# Mutating a minibinder against a streptococcal DUF5082 protein

The target is a DUF5082 domain-containing protein from *Streptococcus*.

Target sequence: MRRSMETKRAISQAKALVTKKNNNIETYKKKIQEKATQTKTAITNIKGQLDTGIKGDTADKINESVDTLVAGYDDII

Starting binder: SNGIIDEAEVVRTLLILMASSSGKLTPKTKEFFQKLLKKKEKKGDFSPDFAKKEAKKFLKKEDDEKTKDMLKNFLFVLELNQEYNKLVKAYQ

Computed backbone of the complex, before any changes:
């Protein structure tokens, strides 16, 4: 009787710890995604406010560099 | 690719964007970014600490509101990326 009750308490405590860990993981993922969105928006706002006036290959390279940087925030954990 | 975004790449990309711009920045501010980019390219080091320090000093002297907003946005992006990387590192 006492051994069985101690085993049930240990299992219940382990389930509670796993649930808490999973909730913390989801909270952290949400914070990471929110910060990624904020950062991408800030970068895109700078790009959109600047008129480079540069044409051809140089402008394409600059835009590609910005797009590559912004896309990096989509490859999060 | 490894979950964090290299701060040096953020600085480099923003400096190139700012230094190559036309129309939105005062000539003095565009020159500031052009000189900063040239200096960082010569050293091969795009760490954010020096760039942030120089931009903050320049911001204190700037009177043009549009230029001030762009300098603040530059600093804001660097801060956001640092916060992003901190969150990713703590998750790992």
């Amino acid at each position: 009787m006492r051994r069985s009750m101690e085993t049930k308490r240990a299992i219940s405590q382990a389930k509670a710890l796993v649930t808490k860990k999973n909730n913390n993981i989801e909270t952290y993922k949400k914070k990471i995604q929110e910060k990624a969105t904020q950062t991408k928006t800030a970068i895109t706002n700078i790009k959109g406010q600047l008129d480079t006036g540069i044409k051809g290959d140089t402008a394409d390279k600059i835009n590609e560099s910005v797009d590559t940087l912004v896309a990096g925030y989509d490859d999060i954990i | 690719s490894n979950g964090i975004i290299d701060e040096a790449e953020v600085v480099r990309t923003l400096l190139i964007l700012m230094a190559s711009s036309s129309g939105k920045l005062t000539p003095k501010t565009k020159e500031f970014f052009q000189k900063l980019l040239k200096k960082k390219e010569k050293k091969g080091d795009f760490s954010p600490d020096f760039a942030k320090k120089e931009a903050k000093k320049f911001l204190k002297k700037e009177d043009d509101e549009k230029t001030k907003d762009m300098l603040k946005n530059f600093l804001f992006v660097l801060e956001l990326n640092q916060e992003y990387n901190k969150l990713v590192k703590a998750y790992q």

All structures and binding effects here are computed predictions that only experiments could confirm.

## 1. Leu87 to Ile

Binder Leu87, in helix 4, lies against target Lys31, Ile32 and Lys35. Mutated to Ile, it gives weaker predicted binding, so the starting design remains the incumbent. Ile meets the same residues, and binder Asn73 gains a hydrogen bond to target Gln49. The contacts do not explain the loss, though a β-branched side chain may suit this helix less well.

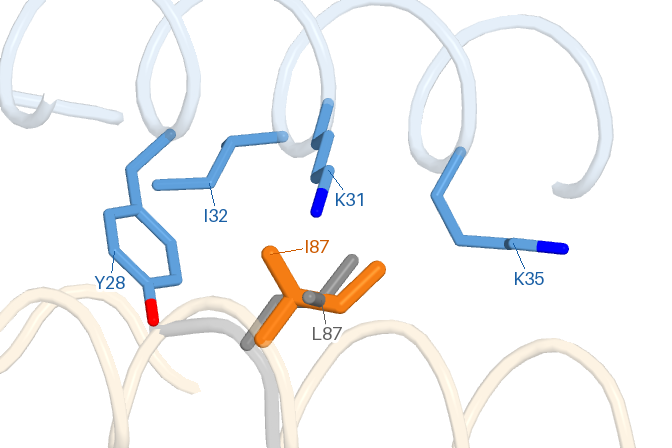
Leu87 to Ile, with the old side chain gray, the new one orange, and target Tyr28, Lys31, Ile32 and Lys35 blue. Dashes in these pictures mark polar contacts in a single prediction; some don't hold up in repeat predictions, and the text doesn't count them.

## 2. Ser22 to Ile, Tyr84 to Leu

Binder loop residue Ser22 hydrogen-bonds to the backbone of target Asp51, Thr52 and Gly53, while binder Tyr84 in helix 4 contacts target Ile32, Lys35, Ala36, Tyr73 and Ile76. Predicted affinity decreases with this pair. Leu84 keeps those neighbors, but Ile22 makes no lasting contact. Either the lost hydrogen bonds or the missing ring could be responsible.

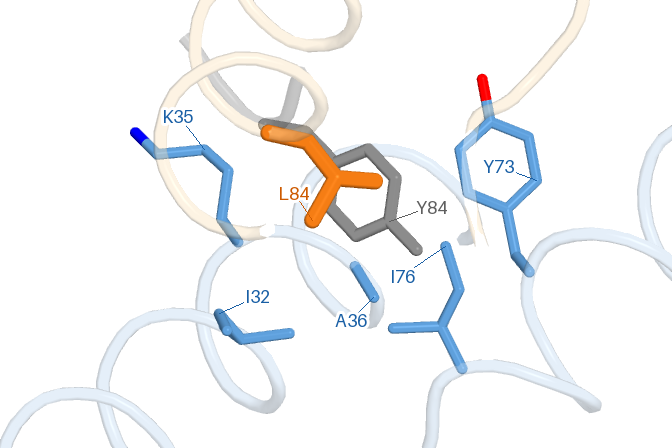
Tyr84 to Leu among target Ile32, Lys35, Ala36, Tyr73 and Ile76.

## 3. Leu87 to Thr, Tyr91 to Asn

Both binder residues touch target Ile32, and Tyr91, at the end of helix 4, also reaches target Ile25, Tyr28, Lys29 and Ile77. The variant is predicted to be strongly deleterious. It cannot be placed reliably on the target, perhaps because two small polar side chains cannot cover this largely nonpolar patch.

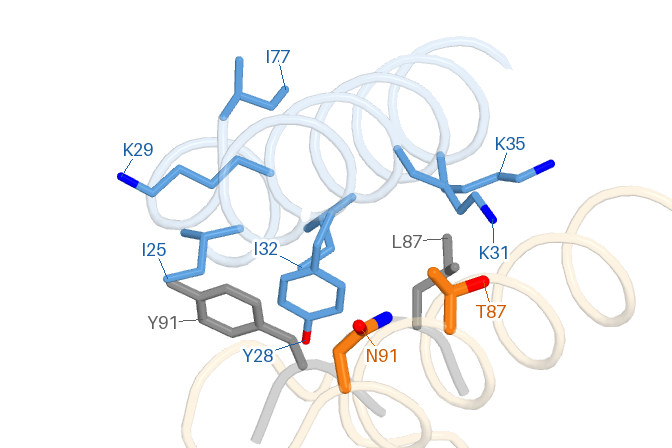
Leu87 to Thr and Tyr91 to Asn near target Ile25, Tyr28, Ile32 and Ile77.

## 4. Val10 to Ala, Ser22 to Lys

Binder Val10, in helix 1, rests on target Leu69, and Ser22 bonds to the target backbone around Thr52. Predicted binding is much weaker, with no dependable bound arrangement. Ala offers less nonpolar surface and Lys lacks serine's short hydroxyl side chain, but their effects cannot be separated.

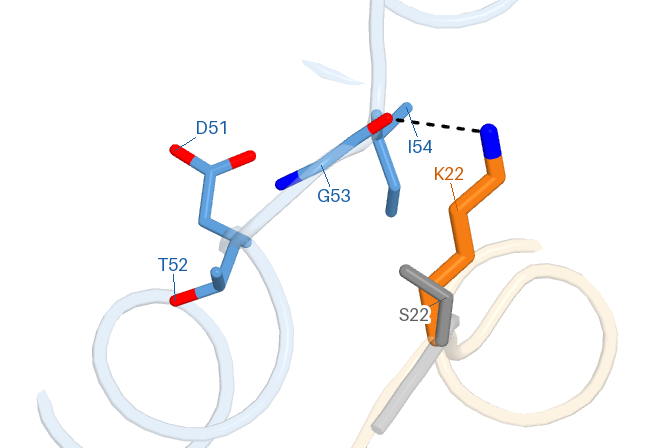
Ser22 to Lys beside target Asp51, Thr52, Gly53 and Ile54.

## 5. Asn81 to Glu, Gln92 to Tyr

Binder Asn81, in helix 4, hydrogen-bonds to target Tyr73, while the binder's terminal Gln92 has no regular partner. These mutations are expected to hurt considerably. Glu81 only grazes target Thr39 and Tyr73, and Tyr92 brushes target Ile76. Trading a hydrogen-bonded amide for a poorly paired charge is a plausible cause, though neither mutation is tested alone.

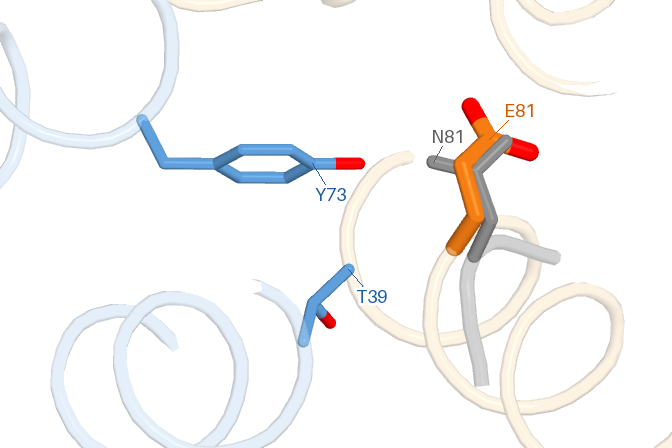
Asn81 to Glu with target Thr39 and Tyr73.

## 6. Ser20 to Gly

Binder Ser20 ends helix 1, lightly touching target Thr52, Ile54 and Ile62. With Gly, predicted affinity increases, and this variant becomes the incumbent. Gly20 just skims target Ile62, which binder Leu17 now contacts, while binder Ser22 loses its bonds to target Asp51. Removing the side chain may let the helix end settle more comfortably against the target.

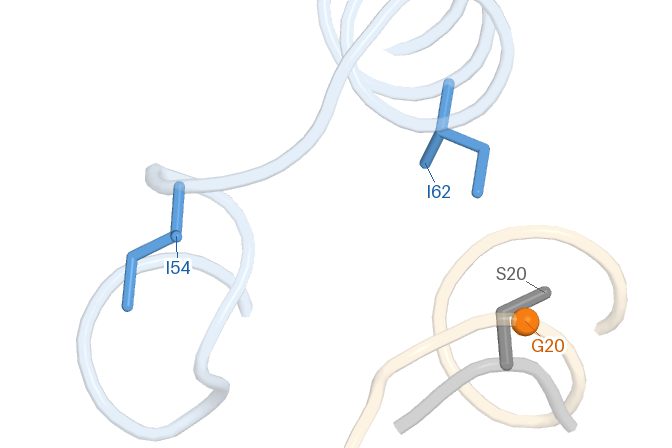
Ser20 to Gly next to target Ile54 and Ile62.

## 7. Leu14 to Lys, Lys24 to Val

Binder Leu14 in helix 1 grazes target Ile46, and binder loop residue Lys24 leans on target Leu50. The pair is predicted to destabilize the complex severely, leaving its geometry uncertain. A charge near Ile46 may be costly, or either mutation may disturb the binder's own fold.

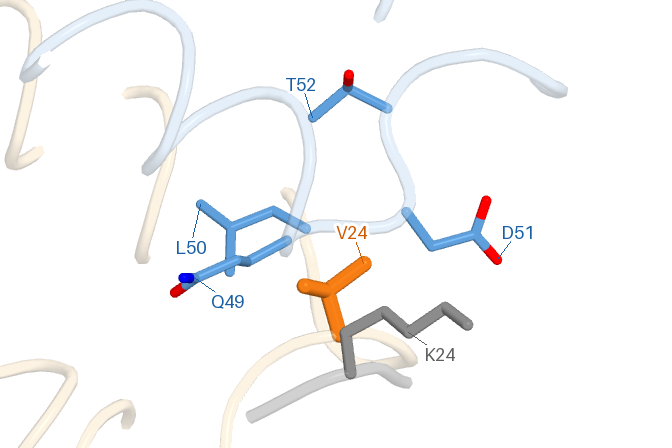
Lys24 to Val, overlaid on the incumbent's pose, with target Gln49, Leu50, Asp51 and Thr52.

## 8. Ser21 to Ala, Val88 to Ile

Binder loop residue Ser21 sits against target Leu50, and binder Val88 in helix 4 against target Ile32. The combination is predicted to be beneficial, and both mutations join Gly20 in the incumbent. Ala21 touches Leu50 only faintly, while Ile88 stays on Ile32.

Elsewhere, binder Arg12 and Thr13 gain hydrogen bonds to target Ser65 and binder Ile16 meets target Lys61, although some packing against target Ile46, Leu50 and Ile62 disappears. The gain may come from extra nonpolar bulk at position 88 or from a reseated helix 1.

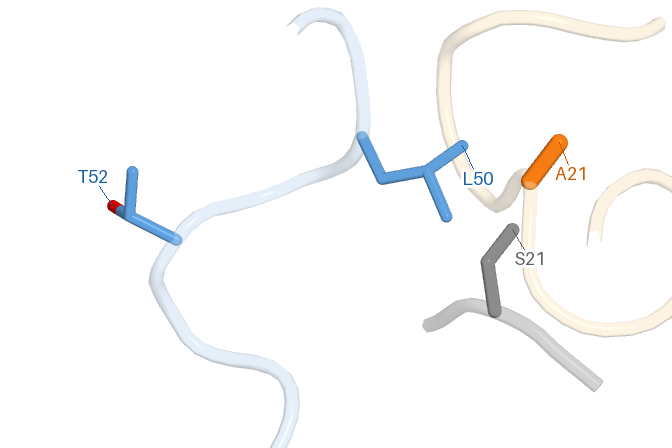
Ser21 to Ala near target Leu50 and Thr52.

## 9. Thr13 to Gly, Leu17 to Gln

In binder helix 1, Thr13 hydrogen-bonds to target Ser65 and contacts target Val66 and Leu69, while Leu17 lies against target Ile46, Lys47 and Val66. Predicted affinity decreases sharply, and no trustworthy complex emerges. Gly removes a hydroxyl and may loosen the helix, while Gln brings a polar amide into mostly nonpolar surroundings.

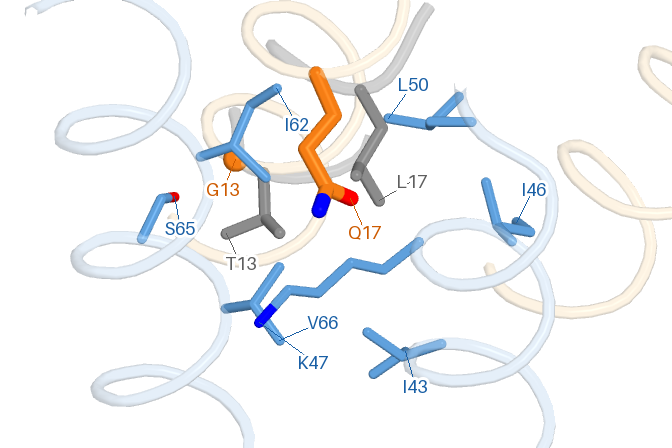
Thr13 to Gly and Leu17 to Gln, overlaid on the incumbent's pose, near target Ile46, Lys47, Ser65 and Val66.

## 10. Asn73 to Gln

Binder Asn73, in helix 4, touches target Ile46. Lengthening it to Gln is predicted to be neutral, so the incumbent keeps Asn. Gln retains that contact and adds a hydrogen bond to target Gln49, which may do little more than replace bonds to water.

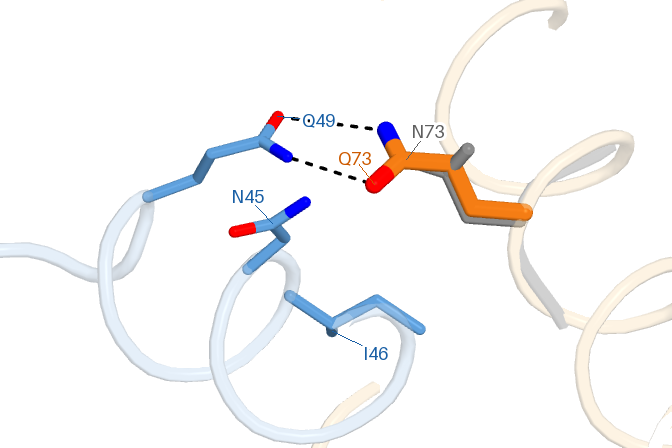
Asn73 to Gln alongside target Asn45, Ile46 and Gln49.

## 11. Leu17 to Ala, Asn81 to Lys

Binder Leu17 spans target Ile46, Lys47 and Val66, and binder Asn81 bonds to target Tyr73. This variant is expected to hurt badly. Its placement is too uncertain to assign contacts, but Ala could leave a cavity, and the long, charged Lys is unlikely to mimic the amide.

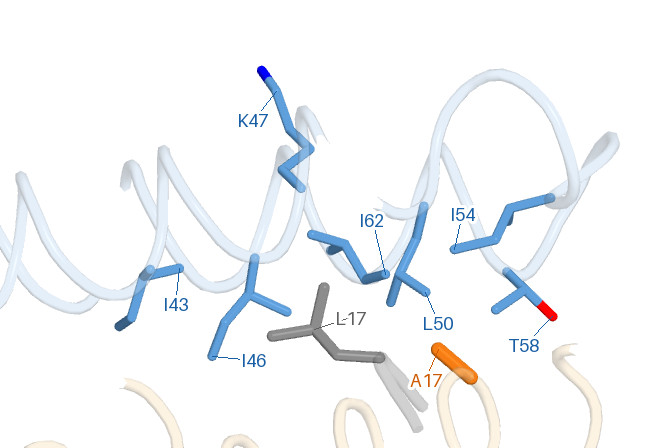
Leu17 to Ala with target Ile43, Ile46, Lys47, Leu50 and Ile62.

## 12. Leu17 to Phe, Tyr84 to His

Binder Leu17 occupies the patch around target Ile46 and Val66, and binder Tyr84 the one around target Ile32 and Tyr73. Predicted binding is far weaker, with no clear binding mode. Phe may be too bulky for its site, or His too small and polar to replace Tyr.

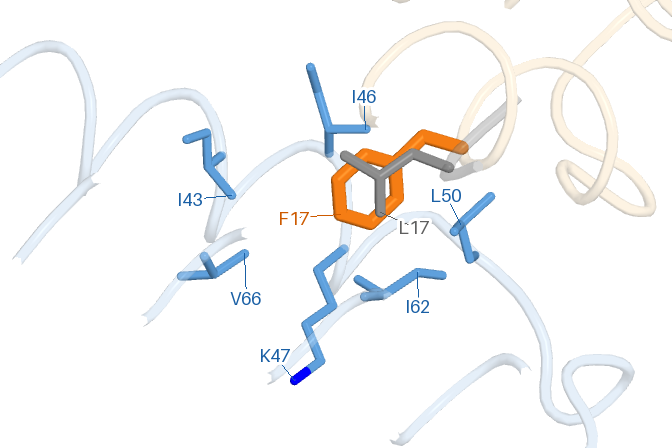
Leu17 to Phe near target Ile43, Ile46, Leu50, Ile62 and Val66.

## 13. Leu17 to Ile

Binder Leu17, against target Ile46, Lys47 and Val66, now changes alone. Predicted affinity is essentially unchanged, and Leu stays. Ile exchanges target Lys47 for Leu50, and binder Leu14 and Met70 pick up contacts with target Ile46. The site appears to accept another aliphatic side chain of the same size.

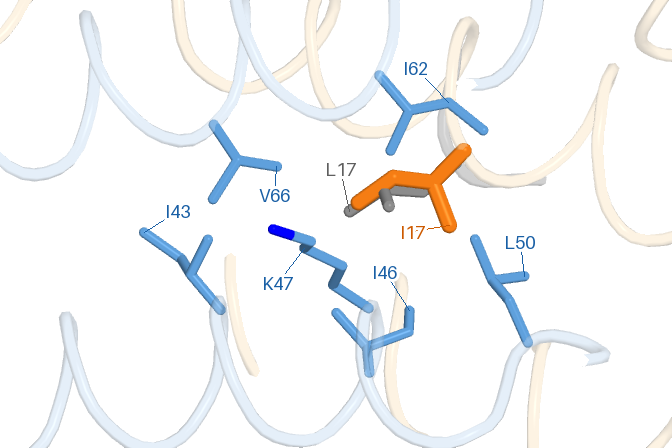
Leu17 to Ile among target Ile46, Lys47, Leu50 and Val66.

## 14. Ser1 to Met, Ile5 to Met

In the binder's opening loop, Ser1 brushes target Asp75, and Ile5 rests on target Gly72 and Tyr73. The two mutations are predicted to destabilize the complex. Met1 finds no consistent partner, while Met5 keeps its neighbors and adds target Leu69. The contacts offer no clear explanation, though ordering a flexible Met may carry a cost.

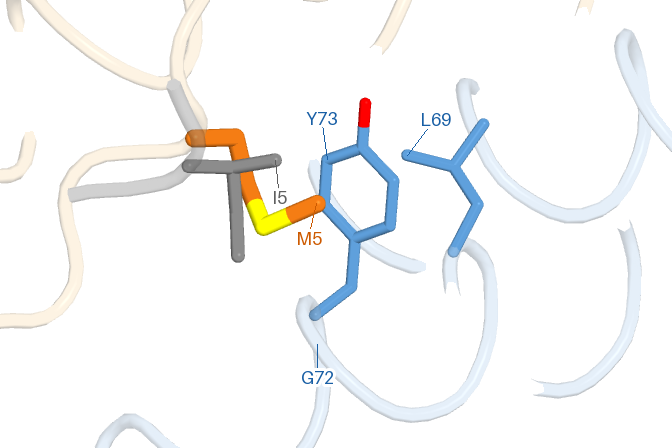
Ile5 to Met beside target Leu69, Gly72 and Tyr73.

## 15. Tyr84 to Leu

Binder Tyr84, touching target Ile32, Lys35, Ala36, Tyr73 and Ile76, is this time mutated by itself. Predicted affinity decreases greatly. Leu no longer reaches Ile76, and binder helix 1 loses its hydrogen bonds to target Ser65 and its contact with target Lys61. The ring may help seat the whole binder. Variant 2 includes the same mutation with a milder loss, so its cost may depend on the surrounding sequence.

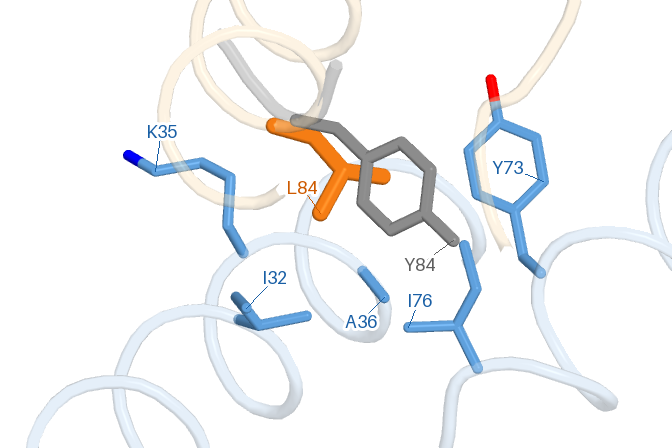
Tyr84 to Leu with target Ile32, Lys35, Ala36, Tyr73 and Ile76.

## 16. Leu17 to Ile, Leu80 to Glu

Binder Leu17 meets target Ile46, Lys47 and Val66, and binder Leu80 in helix 4 covers target Gln38 and Thr39. Together the mutations are predicted to be highly deleterious. Ile17 adds target Leu50, while Glu80 keeps Thr39, loses Gln38 and forms a salt bridge with target Lys35. Since Ile17 alone is neutral, Glu80 is the likely cause: the ion pair probably fails to repay the lost nonpolar packing.

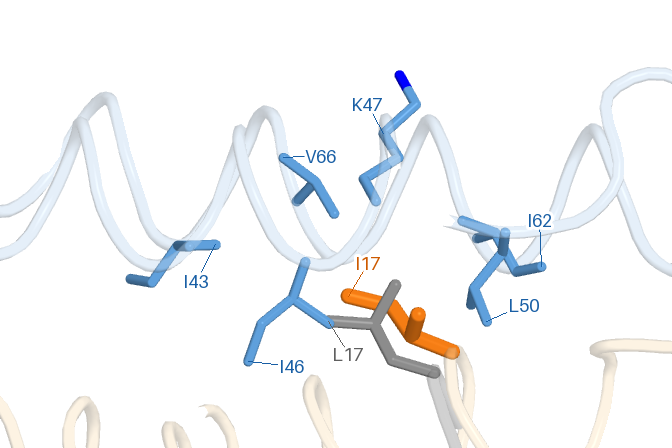
Leu17 to Ile beside target Ile43, Ile46, Lys47, Leu50, Ile62 and Val66.

## The resulting design and what the target favors

The best design is variant 8, carrying Ser20 to Gly, Ser21 to Ala and Val88 to Ile. Its predicted binding is much stronger than the starting binder's, and its interface is modelled with confidence.

Final binder: SNGIIDEAEVVRTLLILMAGASGKLTPKTKEFFQKLLKKKEKKGDFSPDFAKKEAKKFLKKEDDEKTKDMLKNFLFVLELNQEYNKLIKAYQ

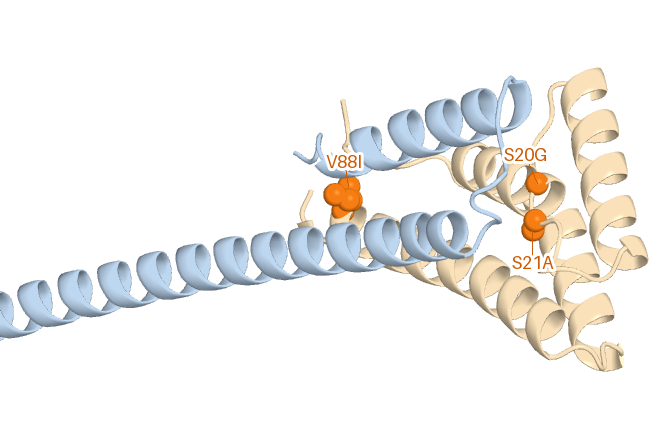
The final complex, with the target pale blue, the binder pale orange and the mutated side chains as orange spheres.

The predictions favor a largely nonpolar face built from binder helices 1 and 4. On helix 4, they favor aromatic Tyr84 and Leu rather than Ile at 87, both beside target Ile32, and nonpolar Leu80 over target Thr39. On helix 1, position 17 suits Leu or Ile against target Ile46 and Val66, and Gly is preferred to Ser at 20.

Paired mutations give less direct support to binder Tyr91 and Ile88 near target Ile32, to nonpolar Ile5, Val10 and Ala21, and to the neutral hydrogen-bonding side chains of Thr13 and Asn81, which face target Ser65 and Tyr73 respectively.

The predictions argue against shrinking the large nonpolar side chains, making them polar, or adding charge along this face. An extra hydrogen bond or salt bridge does not in itself mean stronger predicted binding.